Side-chain swaps in a minibinder against a Sphingomonadaceae copper(I)-binding protein

The starting design was a 67-residue, three-helix minibinder that lay across several strands and adjoining loops of its target, a copper(I)-binding protein from Sphingomonadaceae. All structures and binding changes described here were computed, and none was measured.

Target sequence: MRFPITAAIASIALFACSSAEEAAPLETVENAWVRLPAVDGRPAAAYFMLNGGEAGDTLLAVDSERVATIELHETTMEDGVMRMRPIMSADVPAGETVAFEPGGRHAMLFGIDPEITPGTSVSLNFRFDSGRDVSVDAVTIAAGGDAPFEAAQPE

Starting binder sequence: QSLFEDYKEQLRKLSFLIAEQAMADILFALERGKDVKEIFEVAKEELGEEMAEEVLRNAIEEYKRRQ

Co-folded model of the target and the binder:
Amino acid sequence: MRFPITAAIASIALFACSSAEEAAPLETVENAWVRLPAVDGRPAAAYFMLNGGEAGDTLLAVDSERVATIELHETTMEDGVMRMRPIMSADVPAGETVAFEPGGRHAMLFGIDPEITPGTSVSLNFRFDSGRDVSVDAVTIAAGGDAPFEAAQPE
Amino acid sequence: QSLFEDYKEQLRKLSFLIAEQAMADILFALERGKDVKEIFEVAKEELGEEMAEEVLRNAIEEYKRRQ
Repeated sequence: MRFPITAAIASIALFACSSAEEAAPLETVENAWVRLPAVDGRPAAAYFMLNGGEAGDTLLAVDSERVATIELHETTMEDGVMRMRPIMSADVPAGETVAFEPGGRHAMLFGIDPEITPGTSVSLNFRFDSGRDVSVDAVTIAAGGDAPFEAAQPE
Repeated sequence: QSLFEDYKEQLRKLSFLIAEQAMADILFALERGKDVKEIFEVAKEELGEEMAEEVLRNAIEEYKRRQ
């Protein structure tokens, strides 16, 4: 009886489709979006999520070539009274996610380029105390549009 | 979290978004020496009088702080 052992192993690698996303680190800035003003010359507002990563960091400024001035602001409710004030920075502790969302911290965009239309993107540059600069494309929505992302869930 | 609580949260965020934009509009107008009356009247239509008054107060206080 002569059956040569044929080593033709059609092994389908079950790991051929393992996704790098399962191990990918969180982006420093996620879900950035801009609400455009209804009237040219009025401010826009930006919202986003910040991930502190392993070391944490502090957001110092947001800039854009399409916006003259960007200020960080915070809304709070204190004894049933709404308070809105500028802030100089925002801490992002290690391993945490901090949301800039309506009714909390946000960025006010003064002198946004009126050529920007809803549905396009605006590049925002985030400058951190660590010396990192992070640029993202923020989706733009009309003044009456819905927020495009779910609220952040802190870790 | 219930669907009802999710809906209330979404409405609350929309109201703050409108208020935050209105505050910036008024502050920007004050710094440029522009009349804020029209902006404030629009804010009253969108937010109601009480919240629009808080927005105006916040903007005036910040404007004064910057002087």

On binder helix 1, F16 and L17 flanked target P102, E20 hydrogen-bonded to target Y47 and T75, and A24 and F28 covered target P43, M108 and F110. Helix 2 touched target R42, while helix 3 ran along the target strand bearing M82, R83 and M84. Each variant was made from and compared with the template, meaning the best design up to that point.

The first variant was Q21E/I26V, both on helix 1. Binder Q21 had hydrogen-bonded to the backbone of target P43, whereas I26 had no lasting contact. Predicted affinity increased, and the variant became the template. E21 formed a salt bridge with target R35 and rested against M108, and binder E46 gained a salt bridge with target R42. Pairing acids with these arginines plausibly helped, although the swaps were not tested separately.

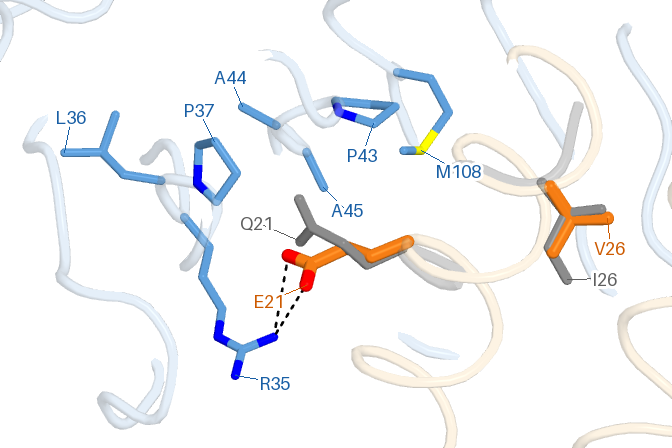
Q21E/I26V near target R35, P43 and M108, with old side chains in gray, new ones in orange and target residues in blue. Each close-up shows one of several predicted models, with close polar atoms joined by dashes; the text goes by what most predictions agree on, which may be fewer bonds.

On helix 3, R57V/E61W replaced an arginine that hydrogen-bonded to the backbone of target M82 and a glutamate paired with target R83. This variant was expected to be a much weaker binder and was set aside. It could not be placed reliably on the target, perhaps because the hydrophobic replacements could not reproduce those polar links.

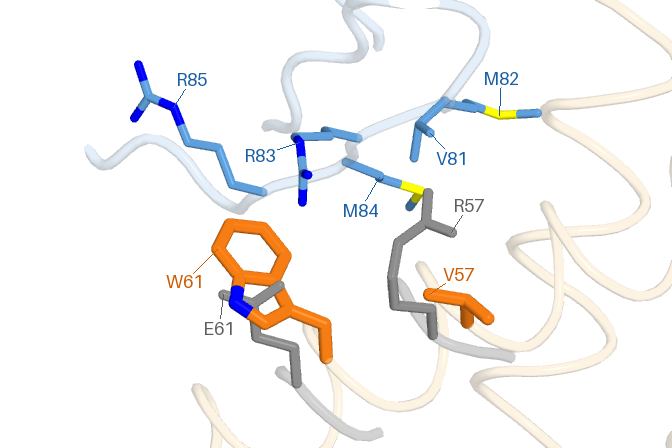
R57V/E61W beside target residues V81 to R85.

E54I/R57W changed the same arginine together with binder E54, which only grazed target M82. Predicted affinity fell sharply, and the template was retained. No dependable binding geometry emerged. Loss of the R57 hydrogen bond was a possible cause shared with the preceding variant, but each had a second swap.

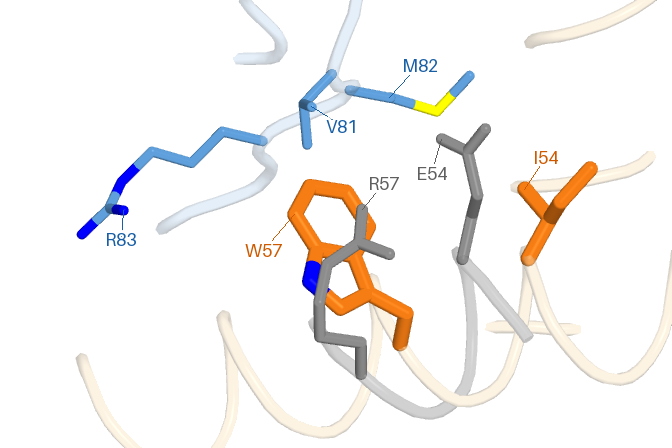
E54I/R57W overlaid on the template's pose, with target V81, M82 and R83.

F28L exchanged the helix 1 phenylalanine lying against target F110 for leucine. The result was a large increase in predicted affinity, and the swap entered the template. L28 still touched F110, so no new partner accounted for the gain. A smaller, aliphatic side chain may simply have fitted beside the target's ring more comfortably.

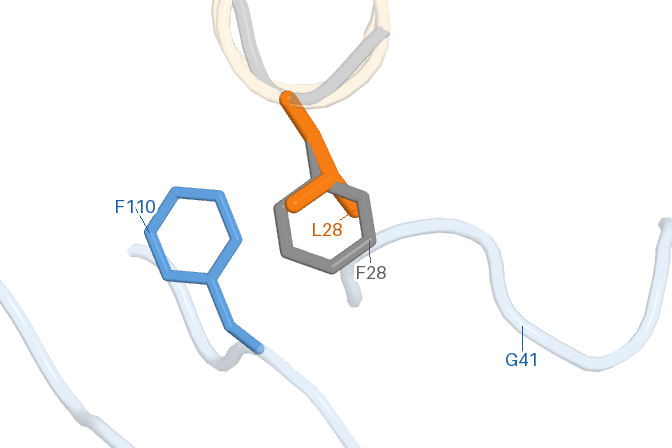
F28L next to target G41 and F110.

D25A shortened a helix 1 aspartate that sat against target R42 and P43 and formed a salt bridge with the arginine. Predicted affinity decreased greatly, so D25 stayed. The binder's placement became uncertain. Alanine has neither the charge nor the reach of aspartate and probably left this target loop poorly engaged.

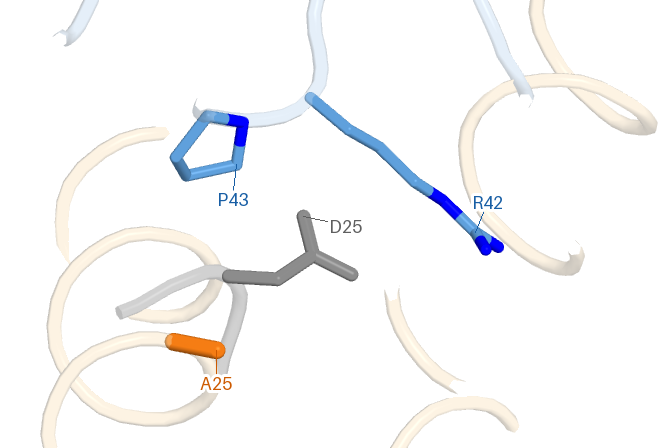
D25A superimposed on the template's pose, beside target R42 and P43.

E46Q replaced the helix 2 glutamate that also paired with target R42 with a neutral amide of similar size. A far weaker binder was predicted, and the template did not change. Glutamine cannot form a salt bridge, but without a reliable model of the complex it was unclear whether that caused the decline.

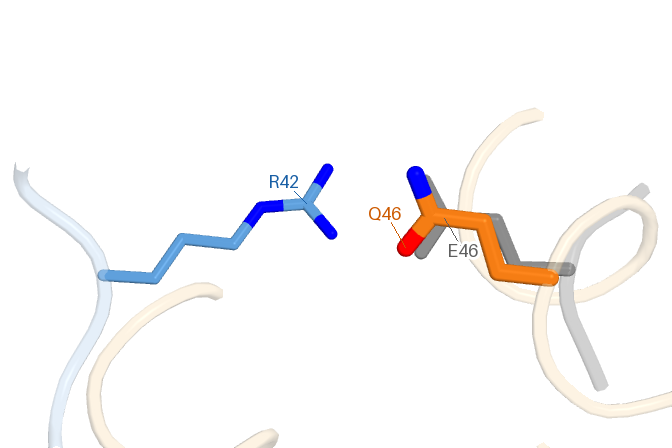
E46Q overlaid on the template's pose, with target R42.

N58R altered a helix 3 asparagine that hydrogen-bonded to the backbone of target M82 and M84 and lay against R83 and M84. Predicted affinity dropped steeply, and the swap was discarded. No trustworthy arrangement was found. The short amide of asparagine can both donate and accept hydrogen bonds along a strand edge, a pattern that arginine probably could not match.

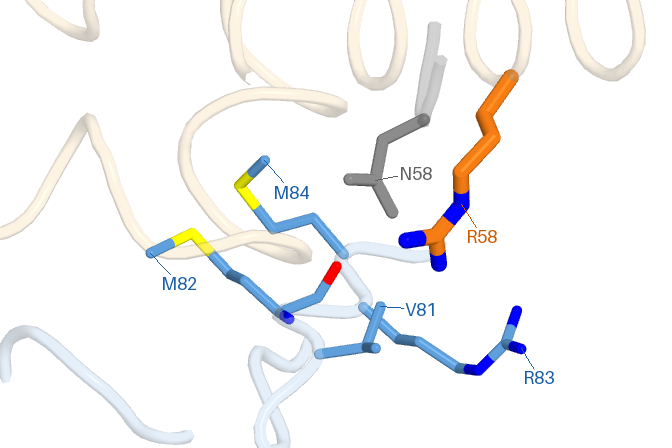
N58R placed on the template's pose, alongside target V81 to M84.

E46Q/I60K again removed the acid paired with target R42, this time also changing a helix 3 isoleucine with no persistent target contact. The variant was expected to be a stronger binder, and both swaps were carried forward. Neither new residue steadily touched the target. Elsewhere, binder M51 and E54 settled against target M82, E54 hydrogen-bonded to its backbone, and binder E20 lost its packing against target T75 while keeping the hydrogen bond. Since E46Q alone had fared badly, I60K appeared to make the difference indirectly, perhaps by adjusting how helix 3 sat. The E46 salt bridge was dispensable in this setting.

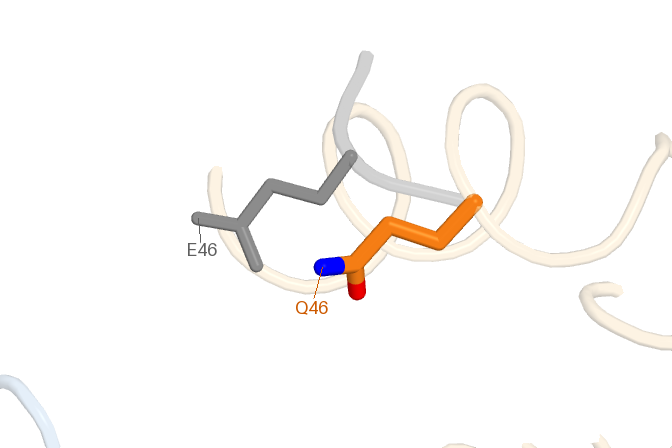
E46Q with the old binder laid onto the new pose and no target residue near enough to draw.

V55F/N58E combined a swap at the valine touching target M84 with another at the asparagine bonded to the target backbone. It produced a large decrease in predicted affinity and was not kept. The complex was poorly defined. Phenylalanine may have crowded M84, and glutamate lacks the hydrogen-bond donor of asparagine, so either could have been responsible.

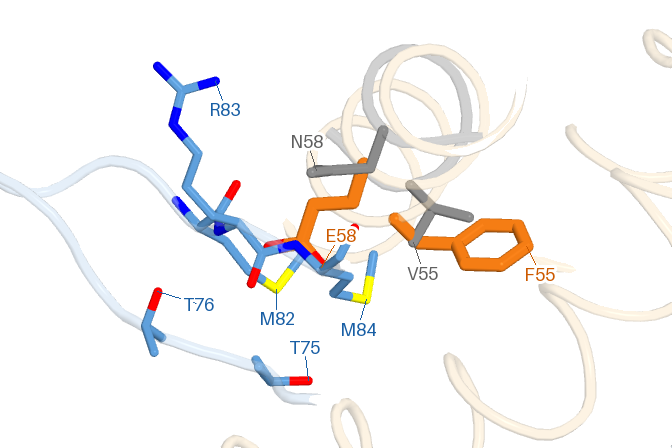
V55F/N58E overlaid on the template's pose, near target T75, M82 and M84.

In E21A/V55M, the affected binder residues were the glutamate paired with target R35 and the valine against target M84. Binding was predicted to be much weaker, and the template stood. The binder shifted, leaving neither new residue in steady contact. Binder D25 lost its salt bridge to target R42 and its contact with P43, and binder E20 parted from target P102. The swaps together thus seemed to unsettle helix 1 beyond the altered site.

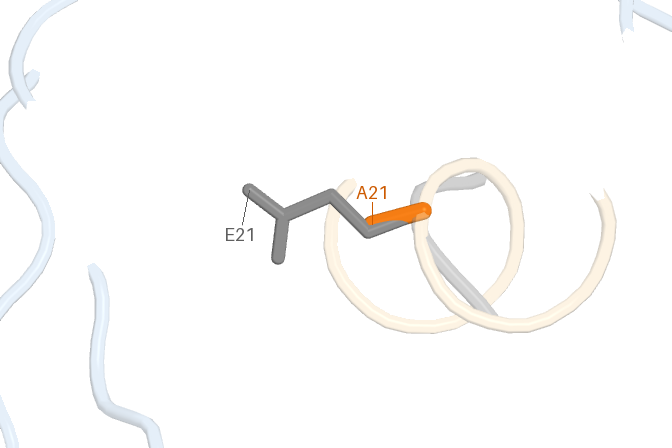
E21A with the old binder superimposed on the new pose and no target residue within drawing range.

A19L/R32P changed two helix 1 residues that lightly brushed target M84 and G41, respectively. Predicted affinity decreased markedly, and neither swap was adopted. The variant had no well-defined position on the target. Proline tends to disrupt helices and leucine needs more room than alanine, but these possible causes could not be separated.

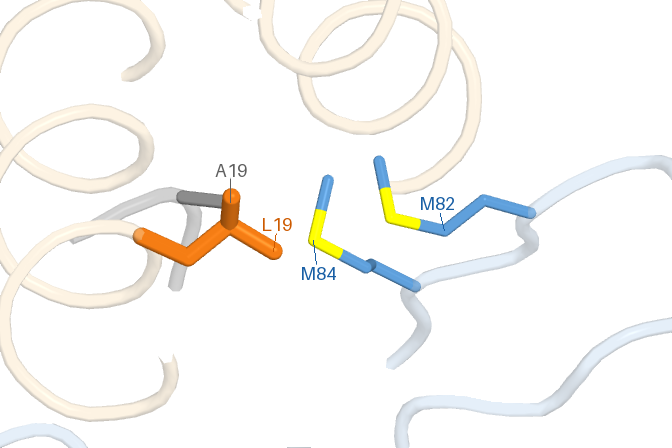
A19L laid onto the template's pose, with target M82 and M84.

F16N put a small polar residue in place of the helix 1 ring that contacted target T75, M82, P102 and G103. The variant was expected to bind far more weakly, so F16 was retained. No reliable contacts could be assigned. Asparagine was probably too short and too polar to cover this largely nonpolar patch.

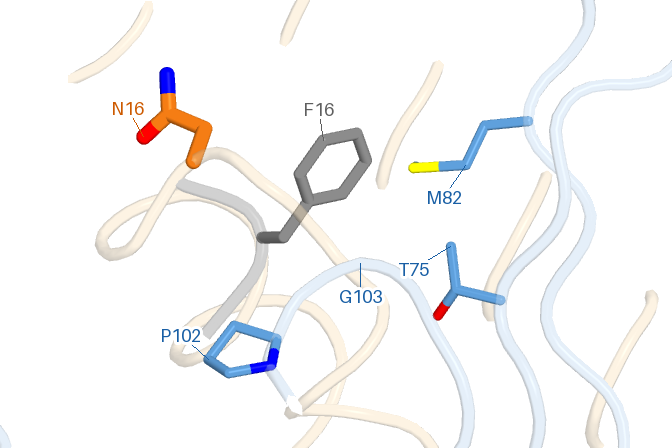
F16N overlaid on the template's pose, among target T75, M82, P102 and G103.

L17W enlarged the neighboring binder leucine, which nestled against target R35, Y47 and P102. A steep fall in predicted affinity ruled it out. W17 kept contact with R35 and Y47 and reached target A143, but no longer touched P102. Binder E20 also lost P102, and the salt bridge from binder K13 to target E101 disappeared. The bulky indole seemed to gain its new contact by easing the helix away from the P102 region.

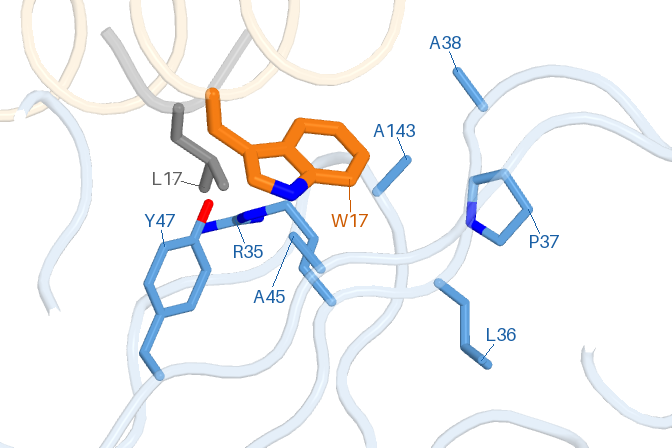
L17W with target residues including R35, Y47 and A143.

Q10F/E21Y introduced aromatic residues on helix 1, at a glutamine without stable target contact and at the glutamate paired with target R35. Predicted affinity was much lower, and the template was unchanged. The binding mode was unresolved. As with E21A/V55M, losing the acid opposite R35 was a plausible cause, though not an isolated one.

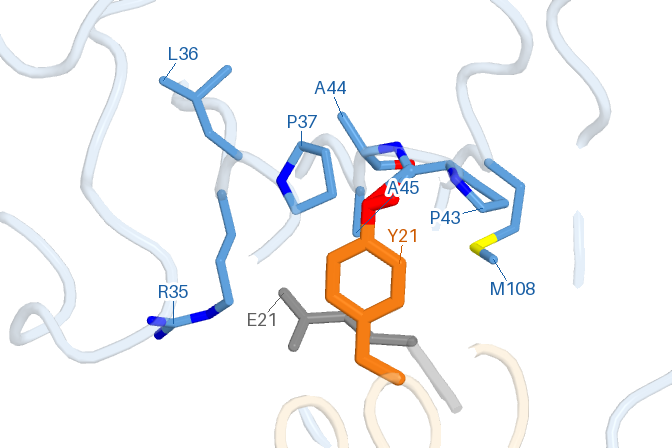
E21Y near target R35, P43 and M108.

E20T/D25M replaced two helix 1 acids. E20 had hydrogen-bonded to target Y47, T75 and the G103 backbone while touching P102 and H106, and D25 had engaged target R42 and P43. The variant was predicted to be a far weaker binder and was dropped. It found no convincing placement. Threonine was probably too short for the E20 network, and methionine could not pair with the charge on R42.

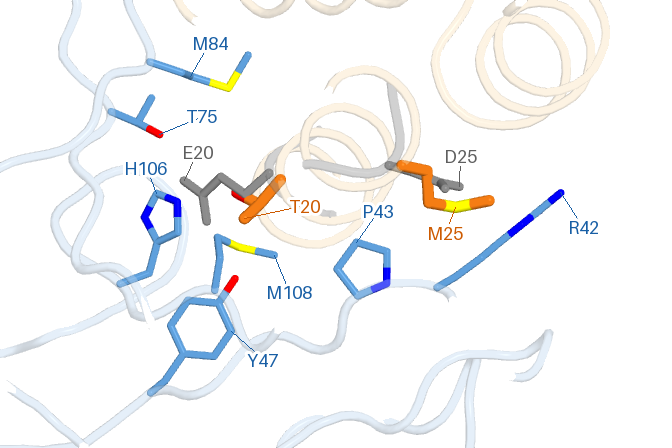
E20T/D25M superimposed on the template's pose, with target R42, P43, Y47, T75 and H106.

Q10F/N58R revisited the glutamine that lacked a steady partner and the asparagine bonded to the backbone of target M82 and M84. Predicted affinity decreased sharply, leaving the template in place. The arrangement of the complex was uncertain. N58R alone had behaved similarly and was likely sufficient to explain the result, with no evident rescue by Q10F.

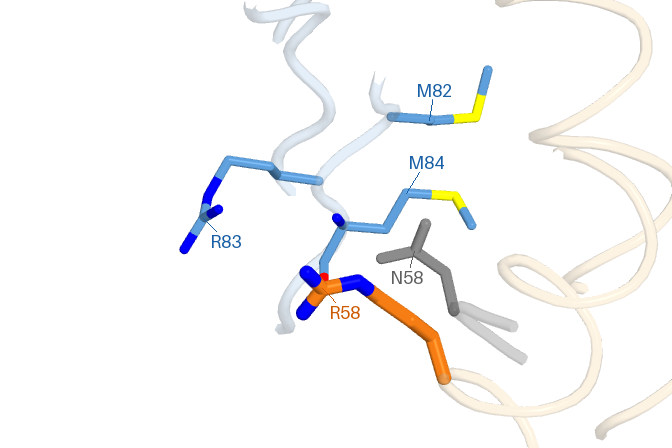
N58R beside target M82, R83 and M84.

E62F changed the helix 3 glutamate that leaned on target P86. Much weaker binding was expected, and the swap was rejected. The binder could not be positioned with confidence. Aromatic rings often sit well against proline, so the original contact did not explain this outcome.

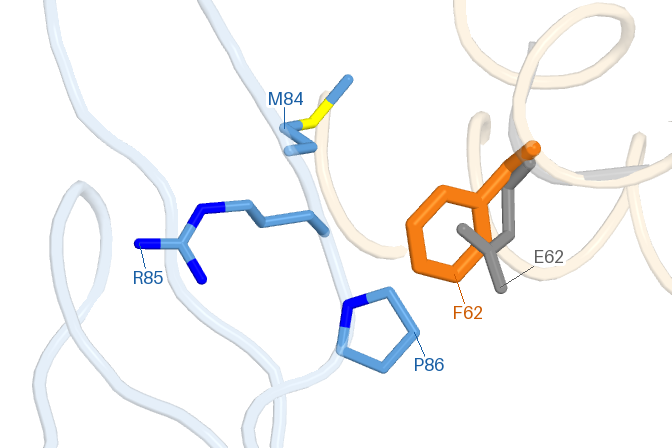
E62F laid onto the template's pose, near target M84, R85 and P86.

V55W substituted tryptophan for the helix 3 valine adjoining target M84. Predicted affinity fell a long way, and valine was kept. No dependable complex was obtained. Together with the paired variants containing phenylalanine or methionine here, this single swap suggested that position 55 had little room for a larger side chain.

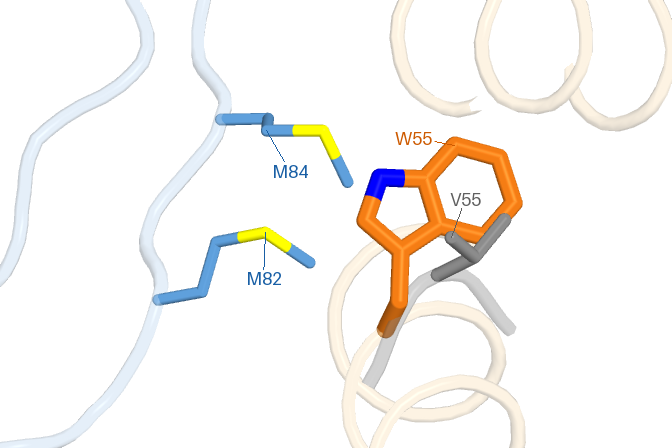
V55W overlaid on the template's pose, next to target M82 and M84.

The best design overall carried Q21E/I26V/F28L/E46Q/I60K. Its interface was modelled with confidence, and it was expected to be a much stronger binder than the starting design.

Final binder sequence: QSLFEDYKEQLRKLSFLIAEEAMADVLLALERGKDVKEIFEVAKEQLGEEMAEEVLRNAKEEYKRRQ

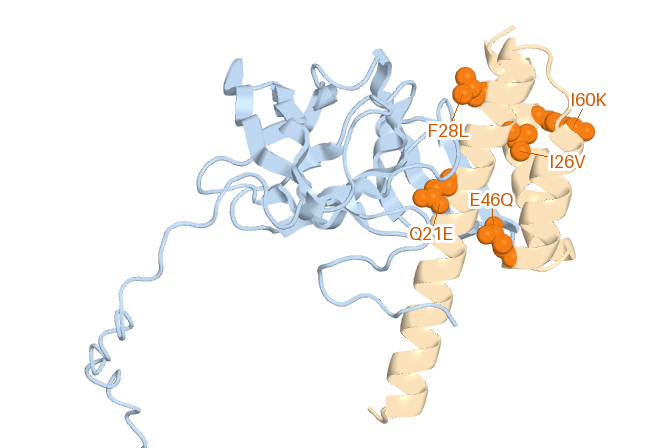
The whole final complex, with the target in pale blue, the binder in pale orange and side chains differing from the start as orange spheres.

Overall, the predictions favored a helix 1 that combined closely fitted nonpolar residues with well-placed acids. Binder F16 and L17 enclosed target P102, and leucine was preferred to phenylalanine at position 28, opposite target F110. Binder E20 served the polar site around target Y47 and T75, while binder E21 and D25 met target R35 and R42, although only D25 among these acids was tested alone.

On helix 3, the predictions favored a compact valine at 55 against target M84, asparagine at 58 for the target's strand backbone, and the existing charged residues at 54, 57, 61 and 62. Lysine at 60 appeared useful alongside Q46 despite lacking steady target contact. The predictions argued against extra bulk at 17 or 55, a small polar residue at 16, removal of the helix 1 interface acids, and hydrophobic replacements for the polar residues facing the target strand.